Redesigning a nanobody against bacterial NIF3

A histidine on a helix of the bacterial NGG1p interacting factor NIF3 lay among aromatic, aliphatic and acidic side chains of the starting nanobody. Neighbouring strands and a glutamate-bearing loop completed the target site. All structures and binding effects described here, however reasonable they look, were computed and not measured.

Target sequence: MFVICFYVPKAKSAQVKEAMFQAGAGQIGLYSHCAFEVQGVGQFKPLTGSMPAIGQIDSLEYVEEVKVEMACQSEKIHEVISAMKAAHPYEEVAFHIIRSVDLSED

Starting nanobody: QVKLQQSGGGLVQPGGSLRLSCAASESLSDDDLLGWYRQAPGNQRELVATIIFGEDTVYADSVKGRFTISRDNAKNTVYLQMNNLEPGDTAVYYCNLFPLRGSHRNPDYWGQGTQVTVSS

Predicted starting complex, target first:
């Protein structure tokens, strides 16, 4: 099983989460629409050769955003990531995928 | 843009075997999802097998124990070994490359399709 962590402006979090839920993410036992969300400040500095939508090359930028975490079964990962990218406001989505250890099969 | 060239399909008797190949025009990354899908007439395209992060393999319940997905990074090629074929395996098989990282909203690359026919 995987945990998908992605970053999105707060105003767009609901639409991205819903697309991922419809693709099969956030299912834990008998509960659907399972997600965790935390507000924070992302930062980045675009380097030479980037095409930044926000900020200037070599300038440190700060963006208010939320981090969202959702569980995803391995057989759904393709559909869920595809749905996340399609619904996300940015062309390049900041995200991570973490492998969750399944203790019941160890 | 990645191009996927498929080969290896055909007609086979029940219980027979086939090996499908899918050659990519660029190097395969462990950050990619690599998979095989199939579509029988009148049906939607369905997942058959996938390699996730170069390690994890997932199979549809209907093919578990009979099909094996593998990759050869030196040849930029993904394979599907299909054993003990059944008439219900008759379909057009498509290979898929889904890059998890990228600067574009073009998430999927598909092969041209390979017909597999299992005669009853």
């Amino acid at each position: 099983m995987f945990v998908i962590c992605f970053y999105v402006p707060k105003a767009k979090s609901a639409q991205v989460k819903e697309a991922m839920f419809q693709a099969g993410a956030g299912q834990i036992g008998l509960y659907s629409h399972c997600a965790f969300e935390v507000q924070g400040v992302g930062q980045f500095k675009p380097l030479t050769g980037s095409m930044p939508a926000i900020g200037q090359i070599d300038s440190l930028e700060y963006v208010e955003e939320v981090k969202v975490e959702m569980a995803c079964q391995s057989e759904k990962i393709h559909e869920v990531i595809s749905a996340m990218k399609a619904a996300h406001p940015y062309e390049e989505v900041a995200f991570h995928i973490i492998r969750s250890v399944d203790l019941s099969e160890d | 843009q990645v191009k996927l060239q498929q080969s290896g399909g055909g007609l086979v008797q029940p219980g027979g075997s086939l090996r499908l190949s899918c050659a990519a025009s660029e190097s395969l990354s462990d950050d990619d999802l690599l998979g095989w899908y199939r579509q029988a007439p009148g049906n939607q395209r369905e997942l058959v097998a996938t390699i996730i992060f170069g390690e994890d393999t997932v199979y549809a319940d209907s093919v578990k124990g009979r099909f094996t997905i593998s990759r050869d990074n030196a040849k930029n090629t993904v394979y599907l070994q299909m054993n003990n074929l059944e008439p219900g395996d008759t379909a057009v098989y498509y290979c898929n490359l889904f890059p998890l990282r990228g600067s574009h909203r073009n998430p999927d690359y598909w092969g041209q399709g390979t017909q597999v026919t299992v005669s009853s």

Numbering runs sequentially along each chain, with no antibody scheme. Target residues are always labelled as such, and all others belong to the nanobody.

Initially, the histidine, target H78, was surrounded by L33 of CDR1, framework Y37, and F98 and D108 of CDR3. CDR2 spanned the start of that helix and the strand residues target F2, I97 and R99. CDR3 continued past target K85 to target E91. Each mutant was made from the baseline, the best design so far, and compared with it. Substitutions came in groups, so their individual roles could only be inferred.

1. With T57I/L100I/H104S, the modelled interaction with the target was essentially unaffected. Position 57 in CDR2 made no lasting contact as either residue. In CDR3, I100 kept the leucine's contact with target I81 and its backbone hydrogen bond to target K85, and also reached target F95. S104 traded a faint touch on target E91 for contact with target K85. These adjustments brought no net benefit, and the starting design remained the baseline.

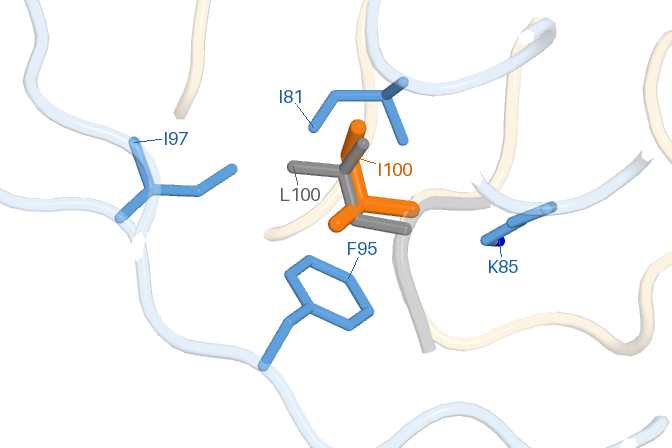
L100I beside target I81, K85, F95 and I97, with the old side chain gray, the new one orange and the target's residues blue. Each close-up shows one of several predicted models, with close polar atoms joined by dashes; the discussion ignores those that don't recur across predictions.

2. T50I/S103P/H104K pushed predicted binding upward. Where histidine had only grazed target E91, K104 hydrogen-bonded to the backbone of target K85 and H88 and paired its own backbone with that of target E91. A lysine's long, positive side chain is well suited to carbonyls exposed at a helix end. P103 settled against target E91 and E92, perhaps stiffening CDR3, while I50 in CDR2 just brushed target I77. Although Y37 lost its hydrogen bond to target H78, this mutant became the baseline.

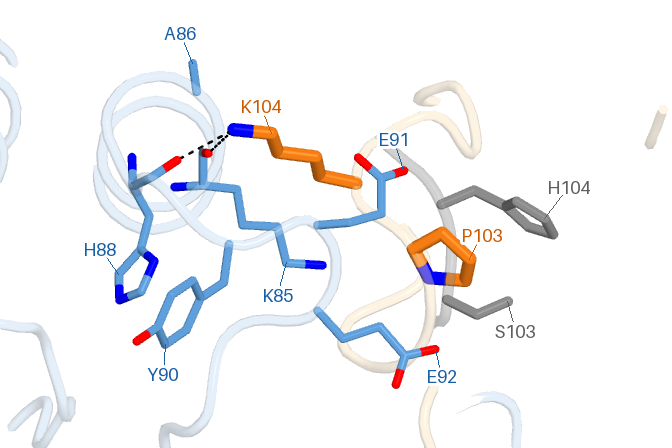
H104K and S103P near target K85, H88, E91 and E92.

3. L33F/F53G/N96D gave a predicted loss of affinity. The larger F33 reached target I77, H78 and I97, but glycine at 53 removed the ring that had covered target I97. In CDR3, D96 gave up the asparagine's hydrogen bond to target H78. The extra bulk in CDR1 apparently could not make up for these losses, and the mutant was discarded.

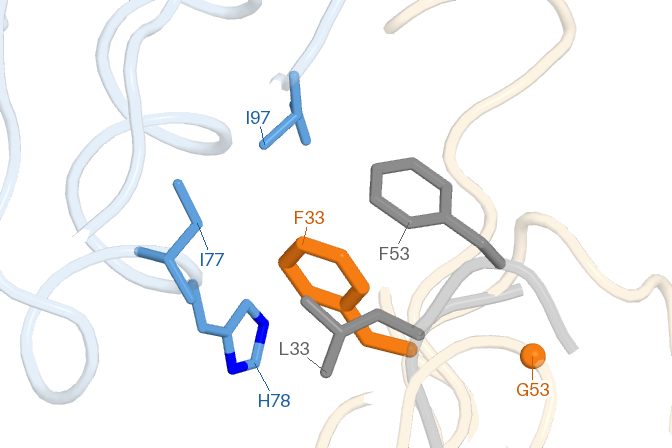
L33F and F53G with target I77, H78 and I97.

4. Against the baseline, I50P/V58L/P103A was predicted to bind far worse. The mutant could not be placed reliably on the target, so its contacts were unknown. Previously V58 had rested against target F2 and S74, and P103 against target E91 and E92. Proline lacks a backbone amide hydrogen, and at position 50 it may have disturbed the strand leading into CDR2.

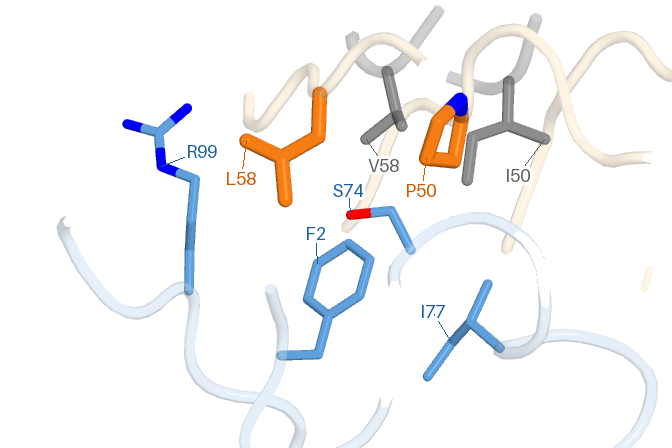
V58L and I50P in the region of target F2, S74, I77 and R99.

5. L33W/G102N/K104E was marked by a predicted drop in affinity. W33 spread across target I77, H78, I81 and I97, and N102 remained peripheral. E104, however, kept none of the lysine's contacts, and P99 and R105 lost their backbone hydrogen bonds to target K85 and E91, respectively. A carboxylate was probably unwelcome among backbone carbonyls and beside two target glutamates. The baseline stood.

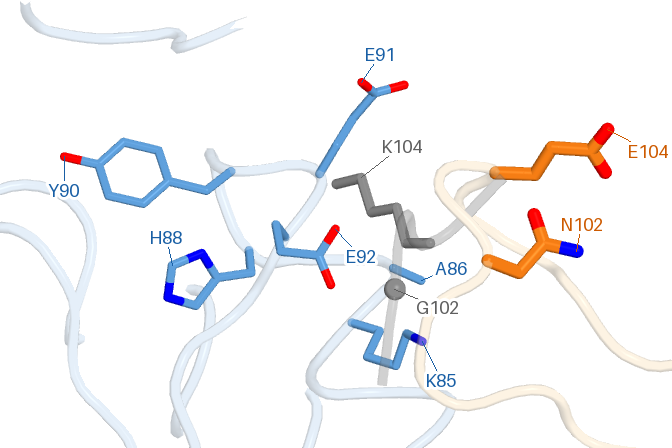
K104E and G102N near target K85, H88, Y90, E91 and E92.

6. In L33F/T57H/R105N, the modelled interaction suffered. F33 again enlarged the contact with the helix, at target I77 and H78. But H57 lacked the backbone hydrogen bond that T57 had by then formed with target R99, and N105 lost the arginine's salt bridge and backbone bond to target E91. For a third time, an aromatic residue at 33 added contact in a mutant that was rejected, although it was never tested alone.

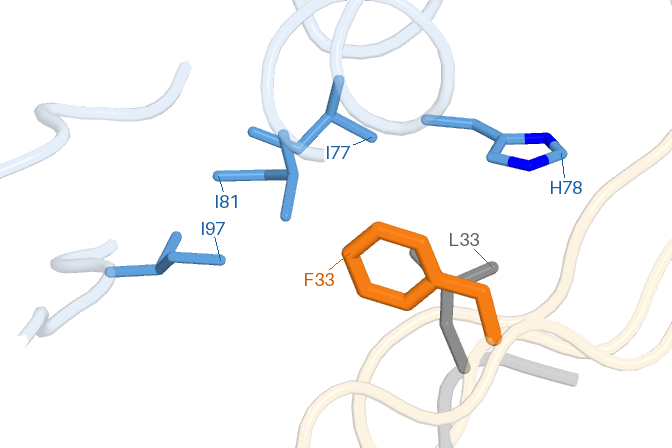
L33F beside target I77, H78, I81 and I97.

7. I52L/V58L/R105K moved predicted binding downward. In CDR2, L52 kept target F2 and added target I97, while L58 shifted from target S74 toward target R99. K105 retained the arginine's charge but held no persistent contact with the target. The lost bonds to target E91 were a plausible cost, suggesting that positive charge alone was not enough at 105. None of these substitutions was kept.

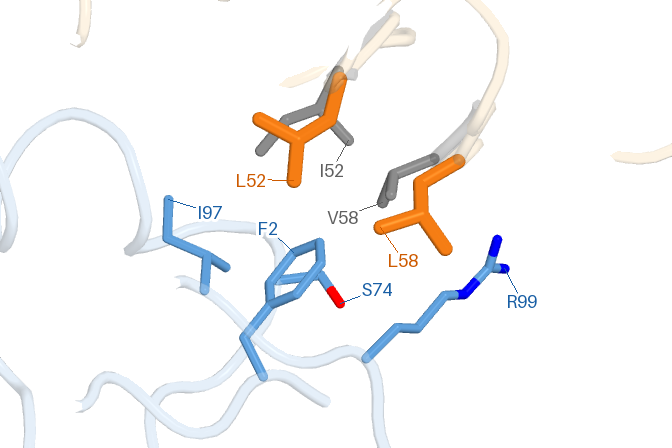
V58L and I52L with target F2, S74, I97 and R99.

8. F53Y/R101Y/R105S yielded a predicted gain in affinity. Y53 preserved the ring contact with target I97 and added a hydrogen bond to that residue's backbone, as a hydroxyl beside an exposed strand can. In CDR3, Y101 lay against target F95, which the arginine had scarcely reached. The small S105 hydrogen-bonded to target E91 and kept the backbone bond, so the salt bridge appeared dispensable. This mutant became the baseline.

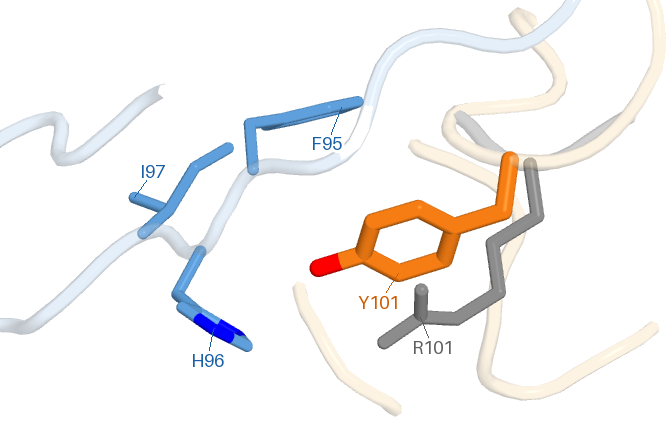
R101Y alongside target F95, H96 and I97.

9. Relative to that baseline, L33N/Y53L/V58E was expected to bind much more weakly. No trustworthy arrangement of the complex emerged, so the cause remained uncertain. The mutant put polar side chains where L33 had touched target H78 and V58 had touched target F2. It also removed the ring and hydroxyl with which position 53 had met target I97.

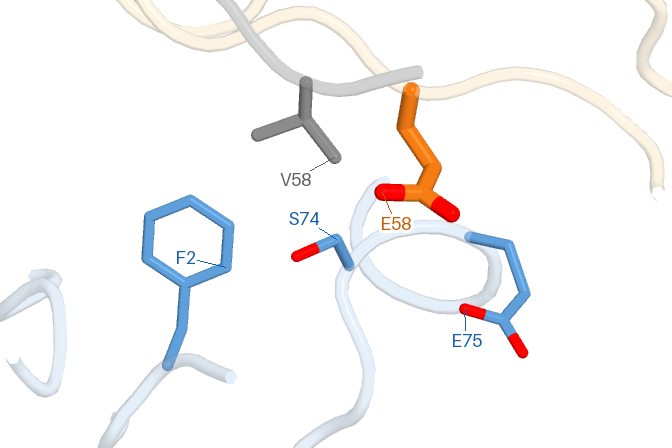
V58E in the region of target F2, S74 and E75.

10. For V58L/G102N/K104R, the prediction signalled a large loss of affinity. L58 kept target F2 and reached target R99, and N102 made a backbone hydrogen bond to target K85. R104 retained most of the lysine's contacts and added a salt bridge to target E91, losing only the bond to the backbone of target K85. The contacts did not explain so large a fall. Replacing glycine may have strained CDR3, and the baseline was retained.

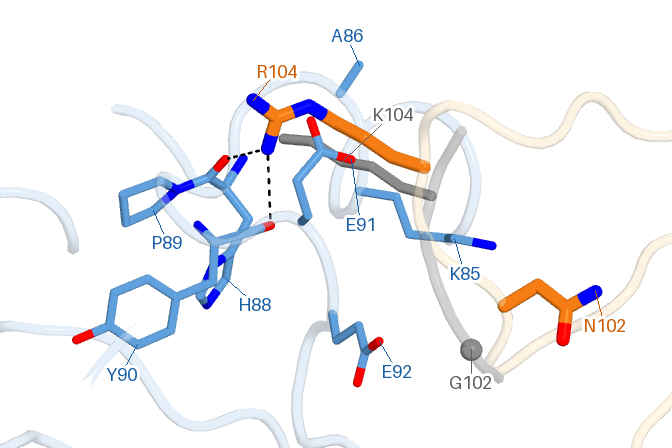
K104R and G102N near target K85, H88, Y90, E91 and E92.

11. With L33V/Y53S/Y101E, the computed interaction suffered badly. L33 had touched target H78, Y53 target I97, and Y101 target F95, but none of their replacements held a stable contact. I52 also lost hold of target I97. Small or charged side chains presumably left the hydrophobic strand surface uncovered, and the mutant was rejected.

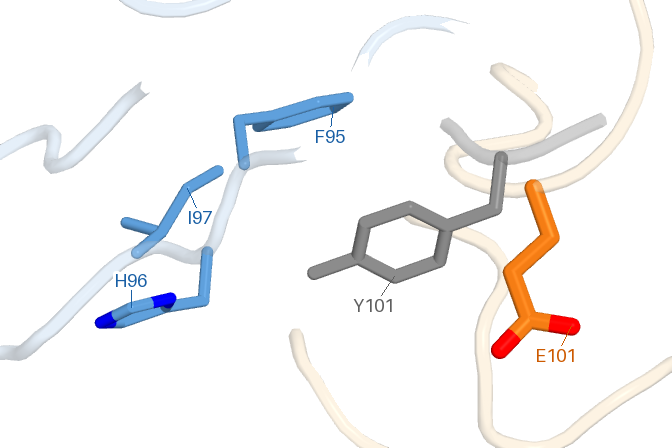
Y101E beside target F95, H96 and I97.

12. I52L/Y53S/L100I drove predicted binding sharply downward. I100 reproduced the leucine's contacts with target K85, F95 and I97. CDR2, in contrast, lost much of its grip: S53 no longer engaged target I97, L52 kept only target F2, and I50 lost that residue. K104 also lost its bond to the backbone of target K85. Removal of Y53, shared with the previous mutant, was the likeliest cause, and the baseline was unchanged.

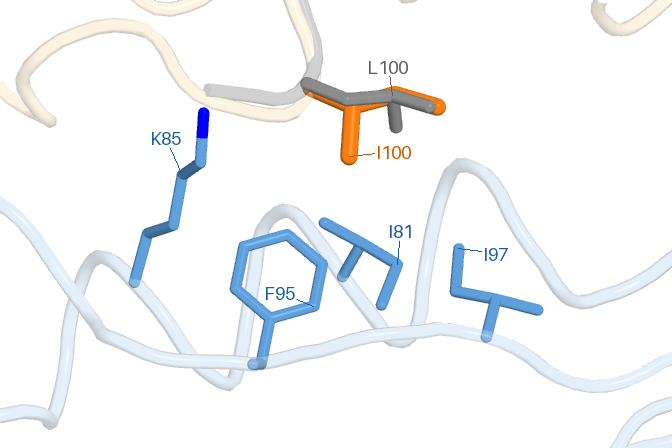
L100I among target I81, K85, F95 and I97.

13. F98Q/Y101L/S105H led to a large predicted loss of affinity. F98 had lain across target H78, I81 and S82. Q98 stayed on that helix and hydrogen-bonded to target S82 and the backbone of target H78, but such bonds must compete with water and may have been a poor exchange for a buried ring. L101 lost target F95, and H105 kept only side-chain contact with target E91. The mutant was set aside.

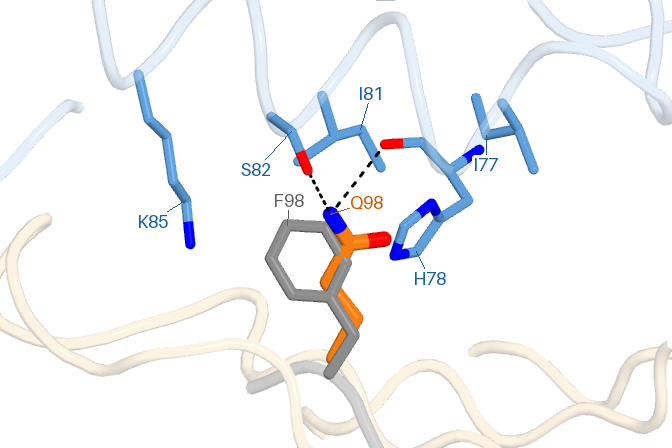
F98Q against target H78, I81, S82 and K85.

14. Compared with the baseline, V58S/L100M/Y101H was predicted to bind far worse. S58 stayed near target F2 and gained a hydrogen bond to target S74. M100 still covered target F95 and I97 but lost the backbone bond to target K85, while H101 left target F95 and only skimmed target K85 and E92. S105 also released target E91, so the damage seemed to lie mainly in CDR3.

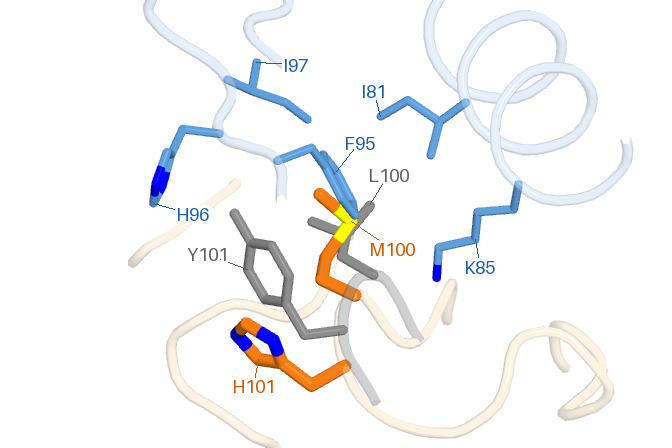
L100M and Y101H near target I81, K85, F95 and I97.

15. Y53R/F98L/G102R pointed to a severe loss of predicted affinity. Its binding position was too uncertain for contacts to be read. The mutant had removed the rings that met target I97 and the helix around target H78, and had put a long, charged side chain in place of the CDR3 glycine. Any of these could have contributed, and none was carried forward.

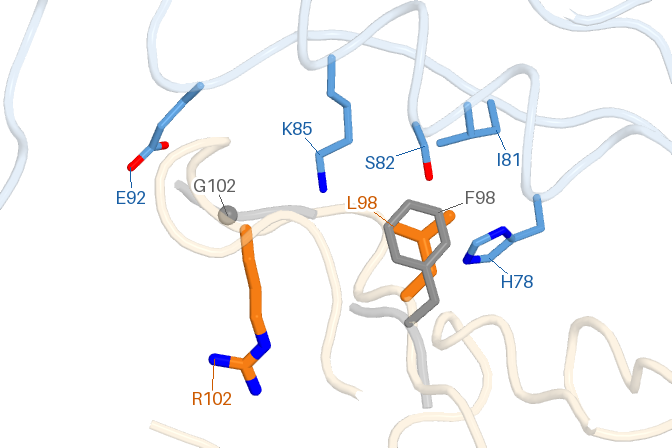
F98L and G102R in the region of target H78, I81, S82, K85 and E92.

16. In Y53F/P103S/K104S, the predicted interaction was weakened. F53 touched target F2 and I97 but lacked the tyrosine's hydrogen bond. Both serines hydrogen-bonded to target E91, and S104 preserved the backbone pairing there. It did not, however, reach the backbone of target K85, H88 and Y90, as the lysine had. The decline was smaller than when position 53 lost its ring, but the mutant was still rejected.

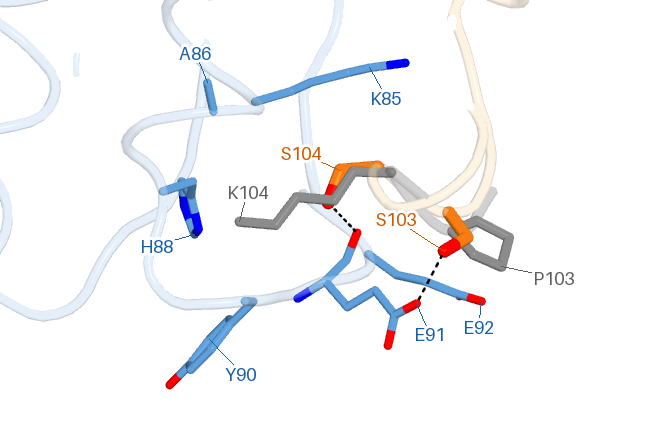
K104S and P103S near target K85, H88, Y90, E91 and E92.

17. I52L/D56I/V58D shifted predicted binding upward. All three lay in CDR2. L52 kept the contacts with target F2 and I97. I56 exchanged a salt bridge with target R99 for close packing, which may have cost little because exposed ion pairs are weakened by water. D58 left target F2 to hydrogen-bond with target S74 at the start of the helix, a position that often suits aspartate, and framework L47 also reached target S74. This mutant became the baseline.

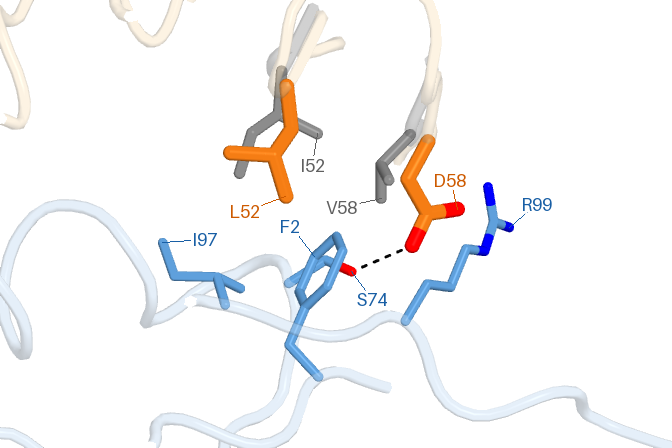
V58D and I52L with target F2, S74, I97 and R99.

18. F98S/G102Y/S105Y produced a large predicted loss of affinity. S98 retained only a trace of contact with target H78, leaving target I81 and S82, and N96 lost its hydrogen bond to target H78. Y102 remained peripheral. Y105 leaned on target E91 without the serine's hydrogen bonds, and K104 loosened its hold on target K85 and E91. Bulk at the loop's tip apparently could not replace the ring on the helix, and the baseline stood.

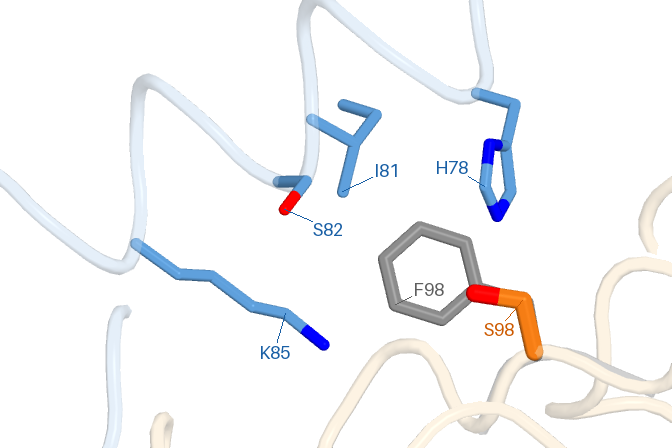
F98S facing target H78, I81, S82 and K85.

The best design overall was mutant 17, which carried T50I/I52L/F53Y/D56I/V58D/R101Y/S103P/H104K/R105S. It was predicted to bind far better than the starting nanobody, and its interface was modelled with confidence.

Final nanobody: QVKLQQSGGGLVQPGGSLRLSCAASESLSDDDLLGWYRQAPGNQRELVAIILYGEITDYADSVKGRFTISRDNAKNTVYLQMNNLEPGDTAVYYCNLFPLYGPKSNPDYWGQGTQVTVSS

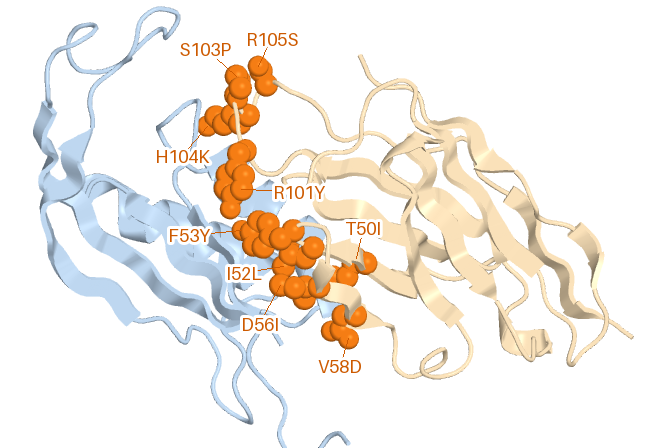
The whole final complex, with the target pale blue, the nanobody pale orange and the side chains that differ from the start as orange spheres.

Taken together, the predictions favored aromatic cover for the target's helix and strands. F98 lay over target H78, I81 and S82, with N96 and D108 hydrogen-bonding to the histidine. Tyrosines at 53 and 101 each combined packing with a hydrogen bond to the backbone, at target I97 and F95 respectively. Aliphatic residues at 50, 52 and 100 filled in around target F2, F95 and I97.

Around target K85 and the acidic loop, the predictions favored backbone hydrogen bonds from P99 and L100, a lysine at 104 reaching the backbone of target K85, H88 and Y90, a proline at 103, and a small hydroxyl at 105 for target E91. At the other edge, they favored isoleucine at 56 against target R99 together with aspartate at 58 beside target S74. Neither starting salt bridge had to be kept.

The predictions disfavored mutants that removed the ring at 53 or 98, replaced Y101, G102 or K104, put proline at 50, or put leucine at 58. Enlarging L33 added contact but never accompanied an improvement. Since no substitution was tested alone, these preferences were clearest where several mutants agreed.